# Fitting a nanobody to a DUF1801 protein

A tryptophan in a loop offers a binder both a broad ring to pack against and an NH group that can donate a hydrogen bond. Such a residue marks the site on our target, a DUF1801 domain-containing protein from an unclassified Chryseobacterium.

Target sequence: MEQYNPFVDEYIEKSQEFAQPILAHIREVVHEVCPEIEEAIKWKFPTFMYKGKILCSMVSFKAYCSMGFWLHDDMKTIKNLETDVEKTNMFSLGKITKLEDLPSKPLLKKIILEAVELTEMGVKLKKASPSKVEIEVPDYFQKV

Starting nanobody (VHH): EVQLVESGGGLVQAGGSLRLSCVASGITSEDDMLAWYRQPPGNERDWVATIMEDYTRYADSVKGRFTVSRDNAKNTLYLQMNSLEPEDTATYYCWDMTNEIWGQGTLVTVSS

The predicted pose of the binder on its target:
Amino acid sequence: MEQYNPFVDEYIEKSQEFAQPILAHIREVVHEVCPEIEEAIKWKFPTFMYKGKILCSMVSFKAYCSMGFWLHDDMKTIKNLETDVEKTNMFSLGKITKLEDLPSKPLLKKIILEAVELTEMGVKLKKASPSKVEIEVPDYFQKV
Amino acid sequence: EVQLVESGGGLVQAGGSLRLSCVASGITSEDDMLAWYRQPPGNERDWVATIMEDYTRYADSVKGRFTVSRDNAKNTLYLQMNSLEPEDTATYYCWDMTNEIWGQGTLVTVSS
Repeated sequence: MEQYNPFVDEYIEKSQEFAQPILAHIREVVHEVCPEIEEAIKWKFPTFMYKGKILCSMVSFKAYCSMGFWLHDDMKTIKNLETDVEKTNMFSLGKITKLEDLPSKPLLKKIILEAVELTEMGVKLKKASPSKVEIEVPDYFQKV
Repeated sequence: EVQLVESGGGLVQAGGSLRLSCVASGITSEDDMLAWYRQPPGNERDWVATIMEDYTRYADSVKGRFTVSRDNAKNTLYLQMNSLEPEDTATYYCWDMTNEIWGQGTLVTVSS
């Protein structure tokens, strides 16, 4: 897996103009916090891989972009952001239409660093299985 | 071009069960991330459950009661809803995140 993947370049280039600086900023901060980060495309969107495990992803839609963390449910920094529990969102950082909608750069770094630390501790999601197998389902995008 | 059609909604008493289906027509990928959302009357659309490959996730309010599953041979997403509560009353939508396509929704009403 490459640290900088040309398909992520392509993804950013093909996104809406409002999203391009946002996605570029997210990518920059991820690499600053985690120099060993590797980039992949999963589910057709940029996914940041740390030591062979999914750390986080970023996504761009027509009207907004977002960023999601694989270990969302175990992350205290994400829970601290969600003081307004009336909002339900599949992605950790919600709907982002401008740079100011992101956490400040210091806070975003703290969030990414927590994800790195949890990944190093071996925290991971368990896969869903056929209905005959007992399943522990980690809720990585749980409503808090 | 992908289209999603939900079905299986209806009126059910509290404590009951219901199974929703979402049939995809057109070209879809097994890599697509699919989700169920619901919109309670007079409220915003809330995330319910997501399936991506072998992984599933659930909102806290439905965890342990709802199960999302996928039948790739039938191009169909399912939501099994057990132990229904009046708070589960909503229009339920399936969503294909990859294509940004919503279904038209199916109404579930849970009576006391």

All structures and binding effects here are computed, not measured in a laboratory. Numbering is sequential along each chain, not by an antibody scheme. Each design modifies, and is compared with, the baseline: the best design so far.

## Design 1: S29→M + R57→Y

S29→M + R57→Y appears to have essentially no effect on predicted binding. In CDR1, S29 grazes target K44, while methionine finds no lasting partner. In CDR2, R57 lies against target D139 and Y140; tyrosine, in a shifted pose, meets target W70, H72 and M90 and hydrogen-bonds to the W70 backbone. Losses may offset these gains: binder D32 gives up its salt bridge to target K44, and binder W95 and M97 leave target M90. Neither change is kept.

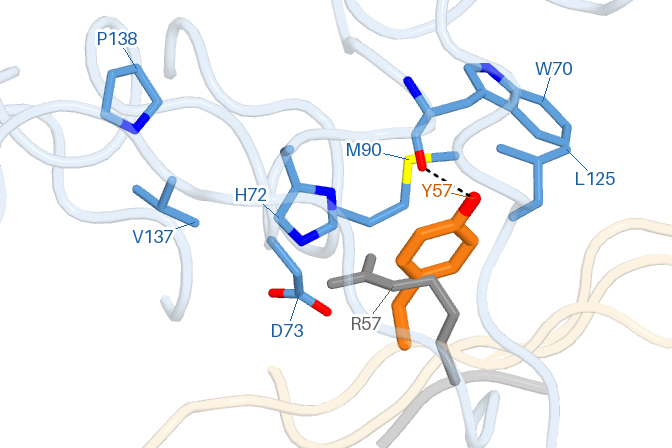
R57→Y is shown with the old side chain in gray, the new in orange, and target residues, including W70, H72 and M90, in blue. Each close-up shows one of several predicted models, with close polar atoms joined by dashes; the description keeps to bonds found in a majority of the models.

## Design 2: S29→D + R57→K

With S29→D + R57→K in place, the binder is predicted to underperform the baseline. Aspartate forms a salt bridge with target K44, while lysine keeps target Y140 and trades D139 for F141. The binder shifts, gaining contacts with the target's C-terminal residues but separating its W95 from target M90. These mixed contacts do not clearly explain the decline, and the baseline stands.

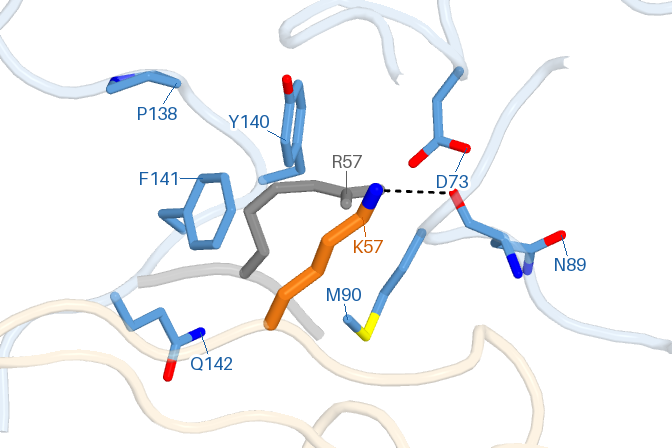
R57→K is shown with target P138, Y140 and F141.

## Design 3: D54→W + R57→S

Should the binder carry D54→W + R57→S, its predicted affinity will fall sharply. In CDR2, D54 has no regular partner in the baseline, whereas R57 reaches target D139 and Y140. The variant cannot be placed reliably, so added bulk at 54 and lost reach at 57 are only possible causes. Both changes are dropped.

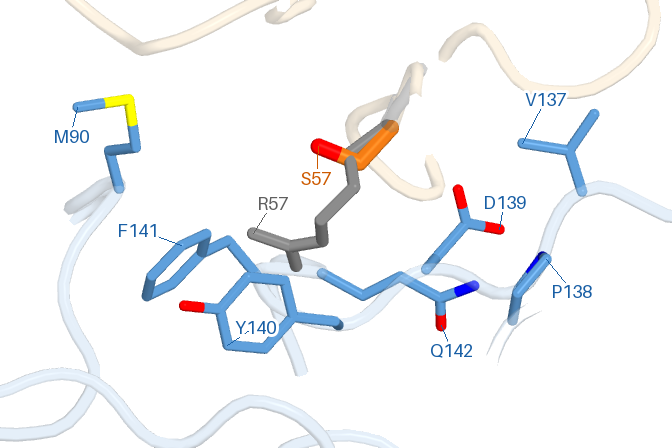
R57→S is laid onto the earlier design's pose, with target D139 and Y140.

## Design 4: R57→L + M97→N

R57→L + M97→N appears to impair modelled binding severely, and is set aside. Besides replacing the arginine that meets target D139 and Y140, it removes a CDR3 methionine nestled among target F45, F61, M90 and F91. Short, polar asparagine probably suits that oily patch poorly, although there is no dependable pose to inspect.

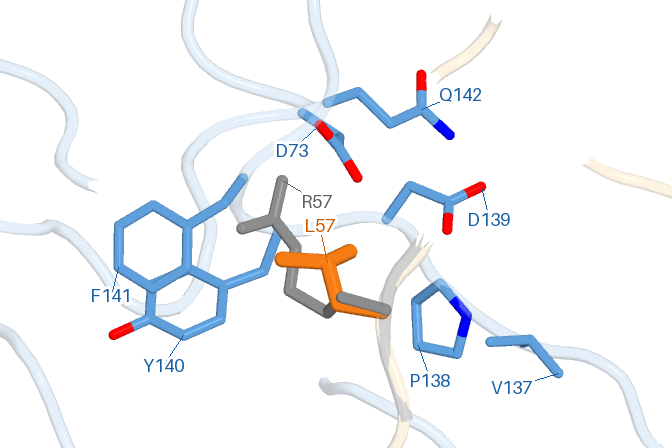
R57→L is overlaid on the earlier pose, with target D139, Y140 and F141.

## Design 5: D31→L + T50→D

With D31→L + T50→D, the binder is expected to fall far short of the baseline. D31 in CDR1 only brushes target W43, while T50 in CDR2 rests on target M90. Burying a carboxylate against methionine could be costly, but the variant's placement is uncertain. Neither change carries forward.

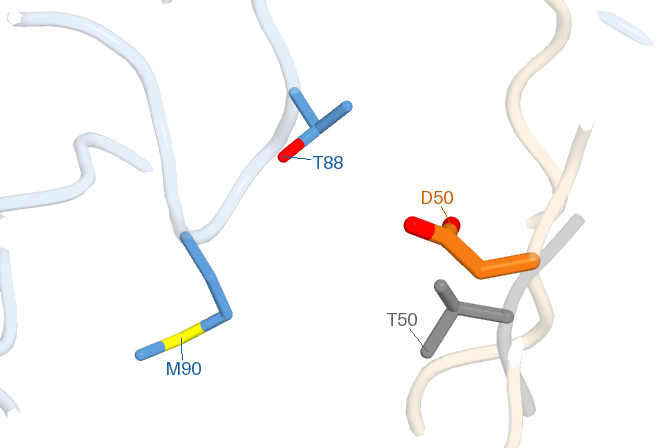
T50→D is shown with target T88 and M90.

## Design 6: M52→A + N99→D

Should the binder carry M52→A + N99→D, its computed affinity will rise. In CDR2, M52 touches target W43 and Y140; alanine keeps only W43. Position 99, in CDR3, has no stable contact before or after.

As the pose shifts, binder M33 gains target W70 and binder R57 hydrogen-bonds to target H72, though binder D32 loses its bridge to target K44. The smaller residue at 52 may let the loop settle differently, but the changes are not tested separately. This design becomes the baseline.

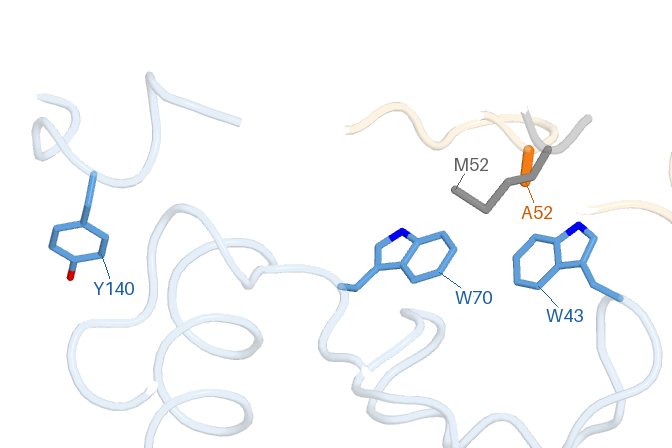
M52→A is shown with target W43, W70 and Y140.

## Design 7: M33→K + Y55→M

M33→K + Y55→M appears to weaken predicted binding greatly, leaving no trustworthy pose. M33 in CDR1 sits among target W43, F45, W70 and M90, and Y55 in CDR2 leans on that same W70. Lysine resembles methionine in shape, but its charge is probably unwelcome in such nonpolar surroundings. The pair is discarded.

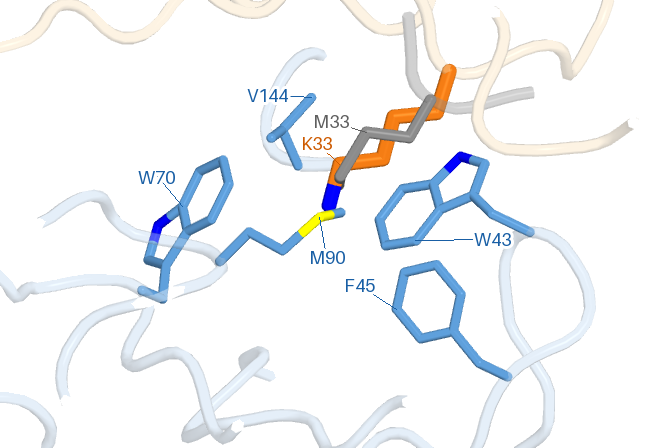
M33→K is shown with target W43, F45, W70 and M90.

## Design 8: R57→N + D99→R

With R57→N + D99→R, the binder is predicted to trail the baseline by a wide margin. Binder R57 now lies along target H72 and D73, hydrogen-bonding to H72 and the M90 backbone, while binder D99 still lacks a partner. Asparagine may be too short to make those bonds, though no reliable structure emerges. The baseline stays.

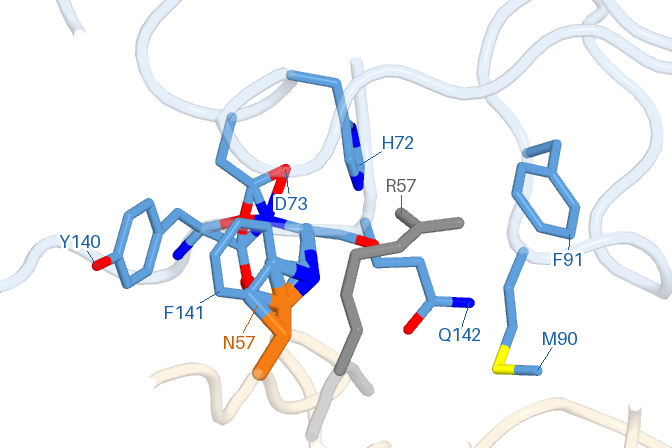
R57→N is shown with target H72, D73 and M90.

## Design 9: T50→K + R57→G

Should the binder carry T50→K + R57→G, its modelled affinity will drop steeply. Lysine brings length and charge where threonine meets target M90, and glycine deletes the side chain that bonds to target H72 and the M90 backbone. Either could explain why the variant has no well-defined pose. Neither is retained.

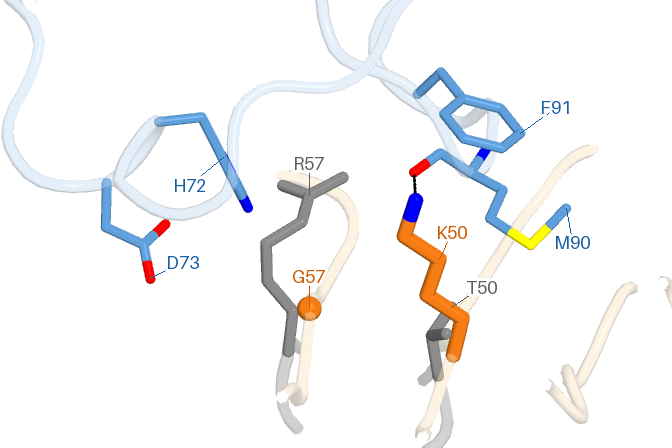
T50→K + R57→G is shown with target H72, D73, M90 and F91.

## Design 10: E53→D + Y55→L

E53→D + Y55→L appears to improve predicted binding. In CDR2, E53 only skims target W43, but the shorter aspartate packs against it and forms a hydrogen bond. Y55 contacts just target W70, whereas leucine fits among target W43, W70, L125 and K127.

Their neighbours also gain in the shifted pose. Binder A52 reaches target W70, binder D54 forms a salt bridge with target K127, and binder T56 makes a backbone-to-backbone hydrogen bond with target K126. Together, the more compact side chains seem to seat the whole loop more snugly. Both join the baseline.

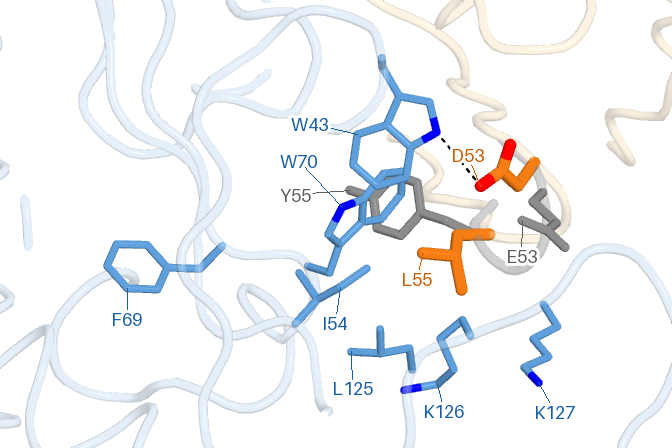
E53→D + Y55→L is shown with target W43, W70, L125 and K127.

## Design 11: D31→Y + E100→D

With D31→Y + E100→D in place, the binder is expected to underperform the baseline badly. Position 31 merely grazes target W43 either way. In CDR3, aspartate keeps E100's contact with target F61 but loses its hydrogen bond to the target K62 backbone, plausibly for lack of reach. The pose moves, parting binder A52 from target W70 and binder D54 from target K127. The changes are dropped.

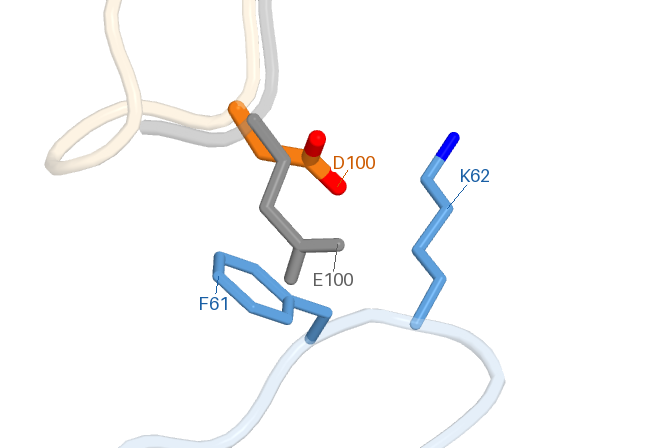
E100→D is shown with target F61 and K62, with the old binder laid onto the new pose.

## Design 12: A52→M + L55→M

Should the binder carry A52→M + L55→M, its predicted affinity will fall substantially. Position 52 keeps target W43 but loses W70, while position 55 keeps target W70 but loses W43, L125 and K127. Binder D53's hydrogen bond and binder D54's salt bridge also disappear. The longer side chains may push CDR2 out of place, suggesting that shape matters here as well as hydrophobicity. The baseline stands.

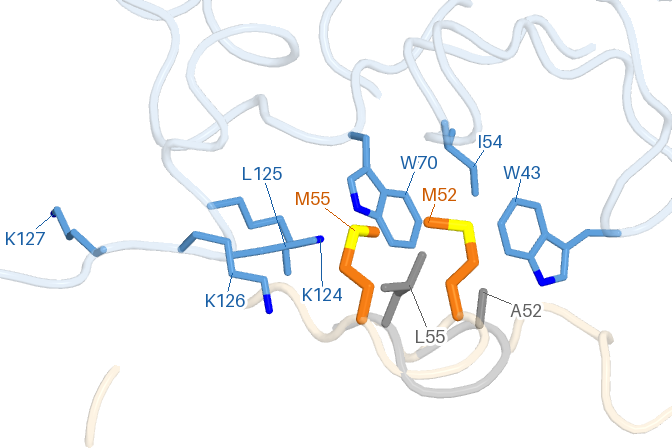
A52→M + L55→M is shown with target W43, W70, L125 and K127.

## Design 13: D31→Y + W95→S

D31→Y + W95→S appears to impair computed binding severely. Tyrosine makes only glancing contact with target W43 and K44. In CDR3, W95 rests against target F61, but serine finds no steady partner. CDR2 also slips, with binder A52 leaving target W70 and binder L55 leaving target L125. Lost aromatic packing is a plausible cause, yet D31→Y also occurs in design 11 and may contribute. Neither is kept.

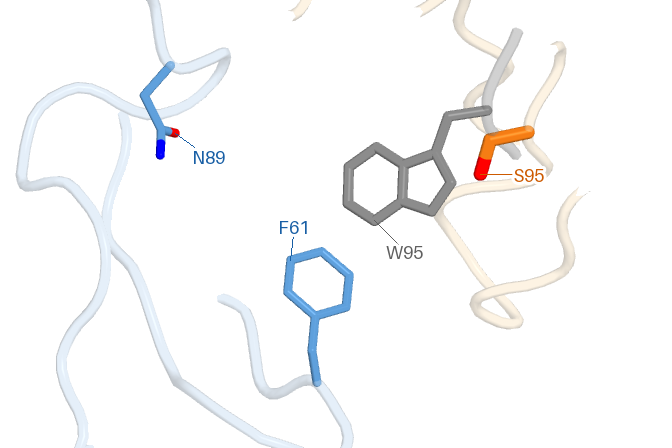
W95→S is shown with target F61 and N89.

## Design 14: D31→A + R57→Y

With D31→A + R57→Y, the binder is predicted to lag far behind the baseline, and its pose is unresolved. Binder D31 has little contact with target W43, but binder R57 now lies against target W70 and H72, forms a salt bridge with D73 and bonds to the M90 backbone. Tyrosine cannot supply that charge. Its tolerance in design 1 may reflect the different pose or accompanying change. The baseline is unchanged.

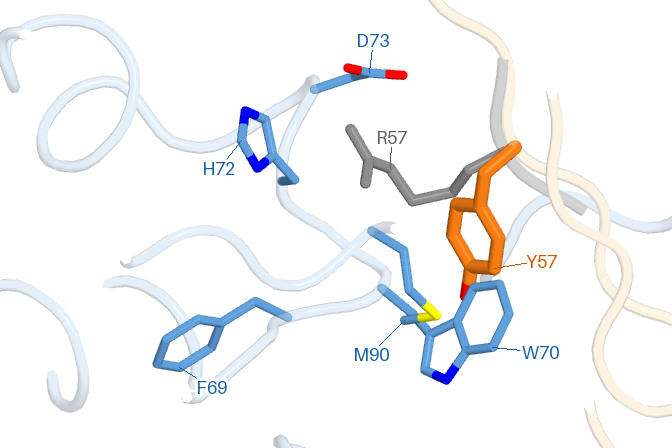
R57→Y is laid onto the earlier design's pose, with target W70, H72, D73 and M90.

## Design 15: D53→N + D54→E

Should the binder carry D53→N + D54→E, its expected affinity will fall sharply. Asparagine preserves the hydrogen bond to target W43 but not the packing. Binder D54 pairs with target K127 and bonds backbone to backbone with target A128; glutamate only brushes target V144. Binder A52 and L55 lose contacts too. Even conservative changes can apparently unseat this loop, and both are rejected.

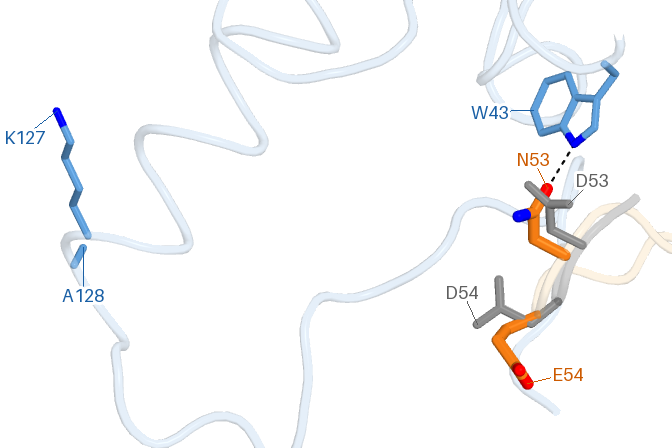
D53→N + D54→E is shown with target W43, K127 and A128.

## Design 16: W95→F + T98→S

W95→F + T98→S appears to improve modelled binding. Both CDR3 side chains shrink while keeping their roles: phenylalanine still meets target F61, and serine still touches target K44 and hydrogen-bonds to the target W43 backbone. Binder M97 loses contact with target F61, so the contacts do not explain the gain. Both changes enter the baseline.

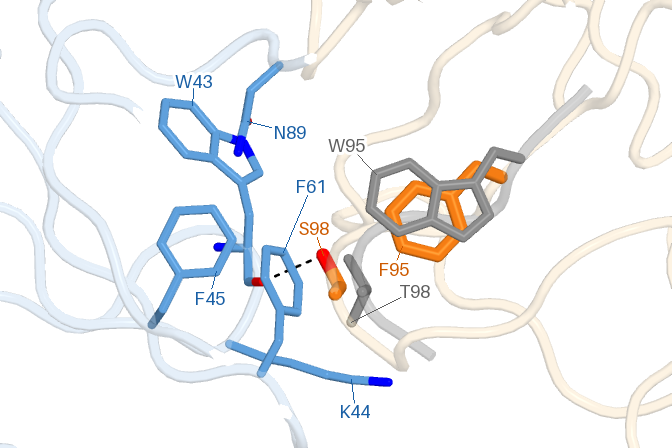
W95→F + T98→S is shown with target W43, K44 and F61.

## Design 17: D54→E + D99→R

With D54→E + D99→R in place, the binder is predicted to underperform the baseline. Glutamate again forfeits the links to target K127 and A128, and binder A52 and L55 lose contacts as in design 15. Binder D99 by now forms a salt bridge with target K44; arginine instead puts positive charge beside that lysine. Both effects probably count against the design, which is not kept.

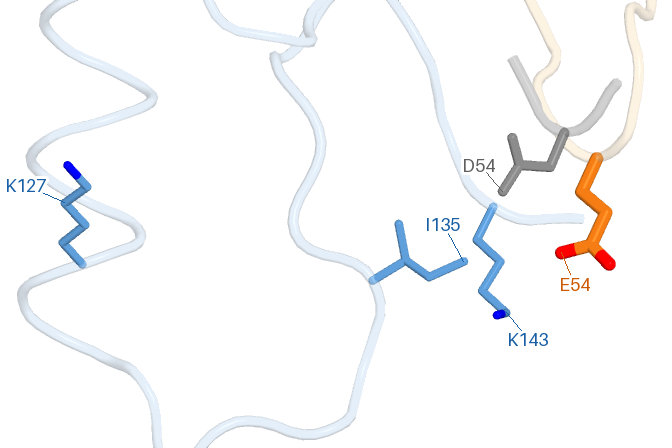
D54→E is shown with target K127, I135 and K143.

## M52→A + E53→D + Y55→L + W95→F + T98→S + N99→D

Design 16, which carries these changes, is the best overall. It is predicted to bind far better than the starting nanobody, and its interface is modelled with confidence.

Final sequence: EVQLVESGGGLVQAGGSLRLSCVASGITSEDDMLAWYRQPPGNERDWVATIADDLTRYADSVKGRFTVSRDNAKNTLYLQMNSLEPEDTATYYCFDMSDEIWGQGTLVTVSS

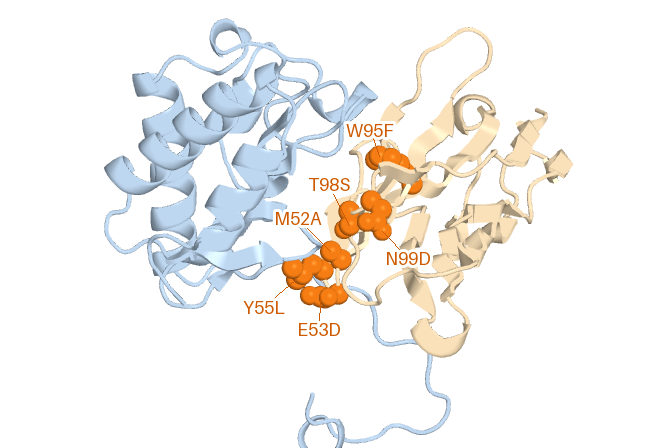
The final complex is shown with the target in pale blue, the binder in pale orange, and side chains that differ from the start as orange spheres.

## What the target wants from a binder

The predictions favor a compact CDR2 against target W43 and W70: a small residue at 52, aspartate at 53 and branched, nonpolar leucine at 55. Around these, binder D54 and T56 engage target K126 to A128, and the long, positive R57 reaches target H72 and D73.

They also favor uncharged packing at binder M33, T50 and M97, which between them cover target F45, M90 and F91, and an aromatic ring at 95 against target F61. In CDR3, S98 and E100 bond to the target's backbone, while the binder's acidic D99 and D32 pair with target K44.

The predictions disfavor designs that put charge at binder position 33 or 50, small polar residues at 95 or 97, or arginine at 99. Once CDR2 is seated, they also disfavor methionines at 52 and 55, lengthening D54, shortening E100 or replacing R57. Because every change comes paired with another, these preferences for individual positions remain inferences.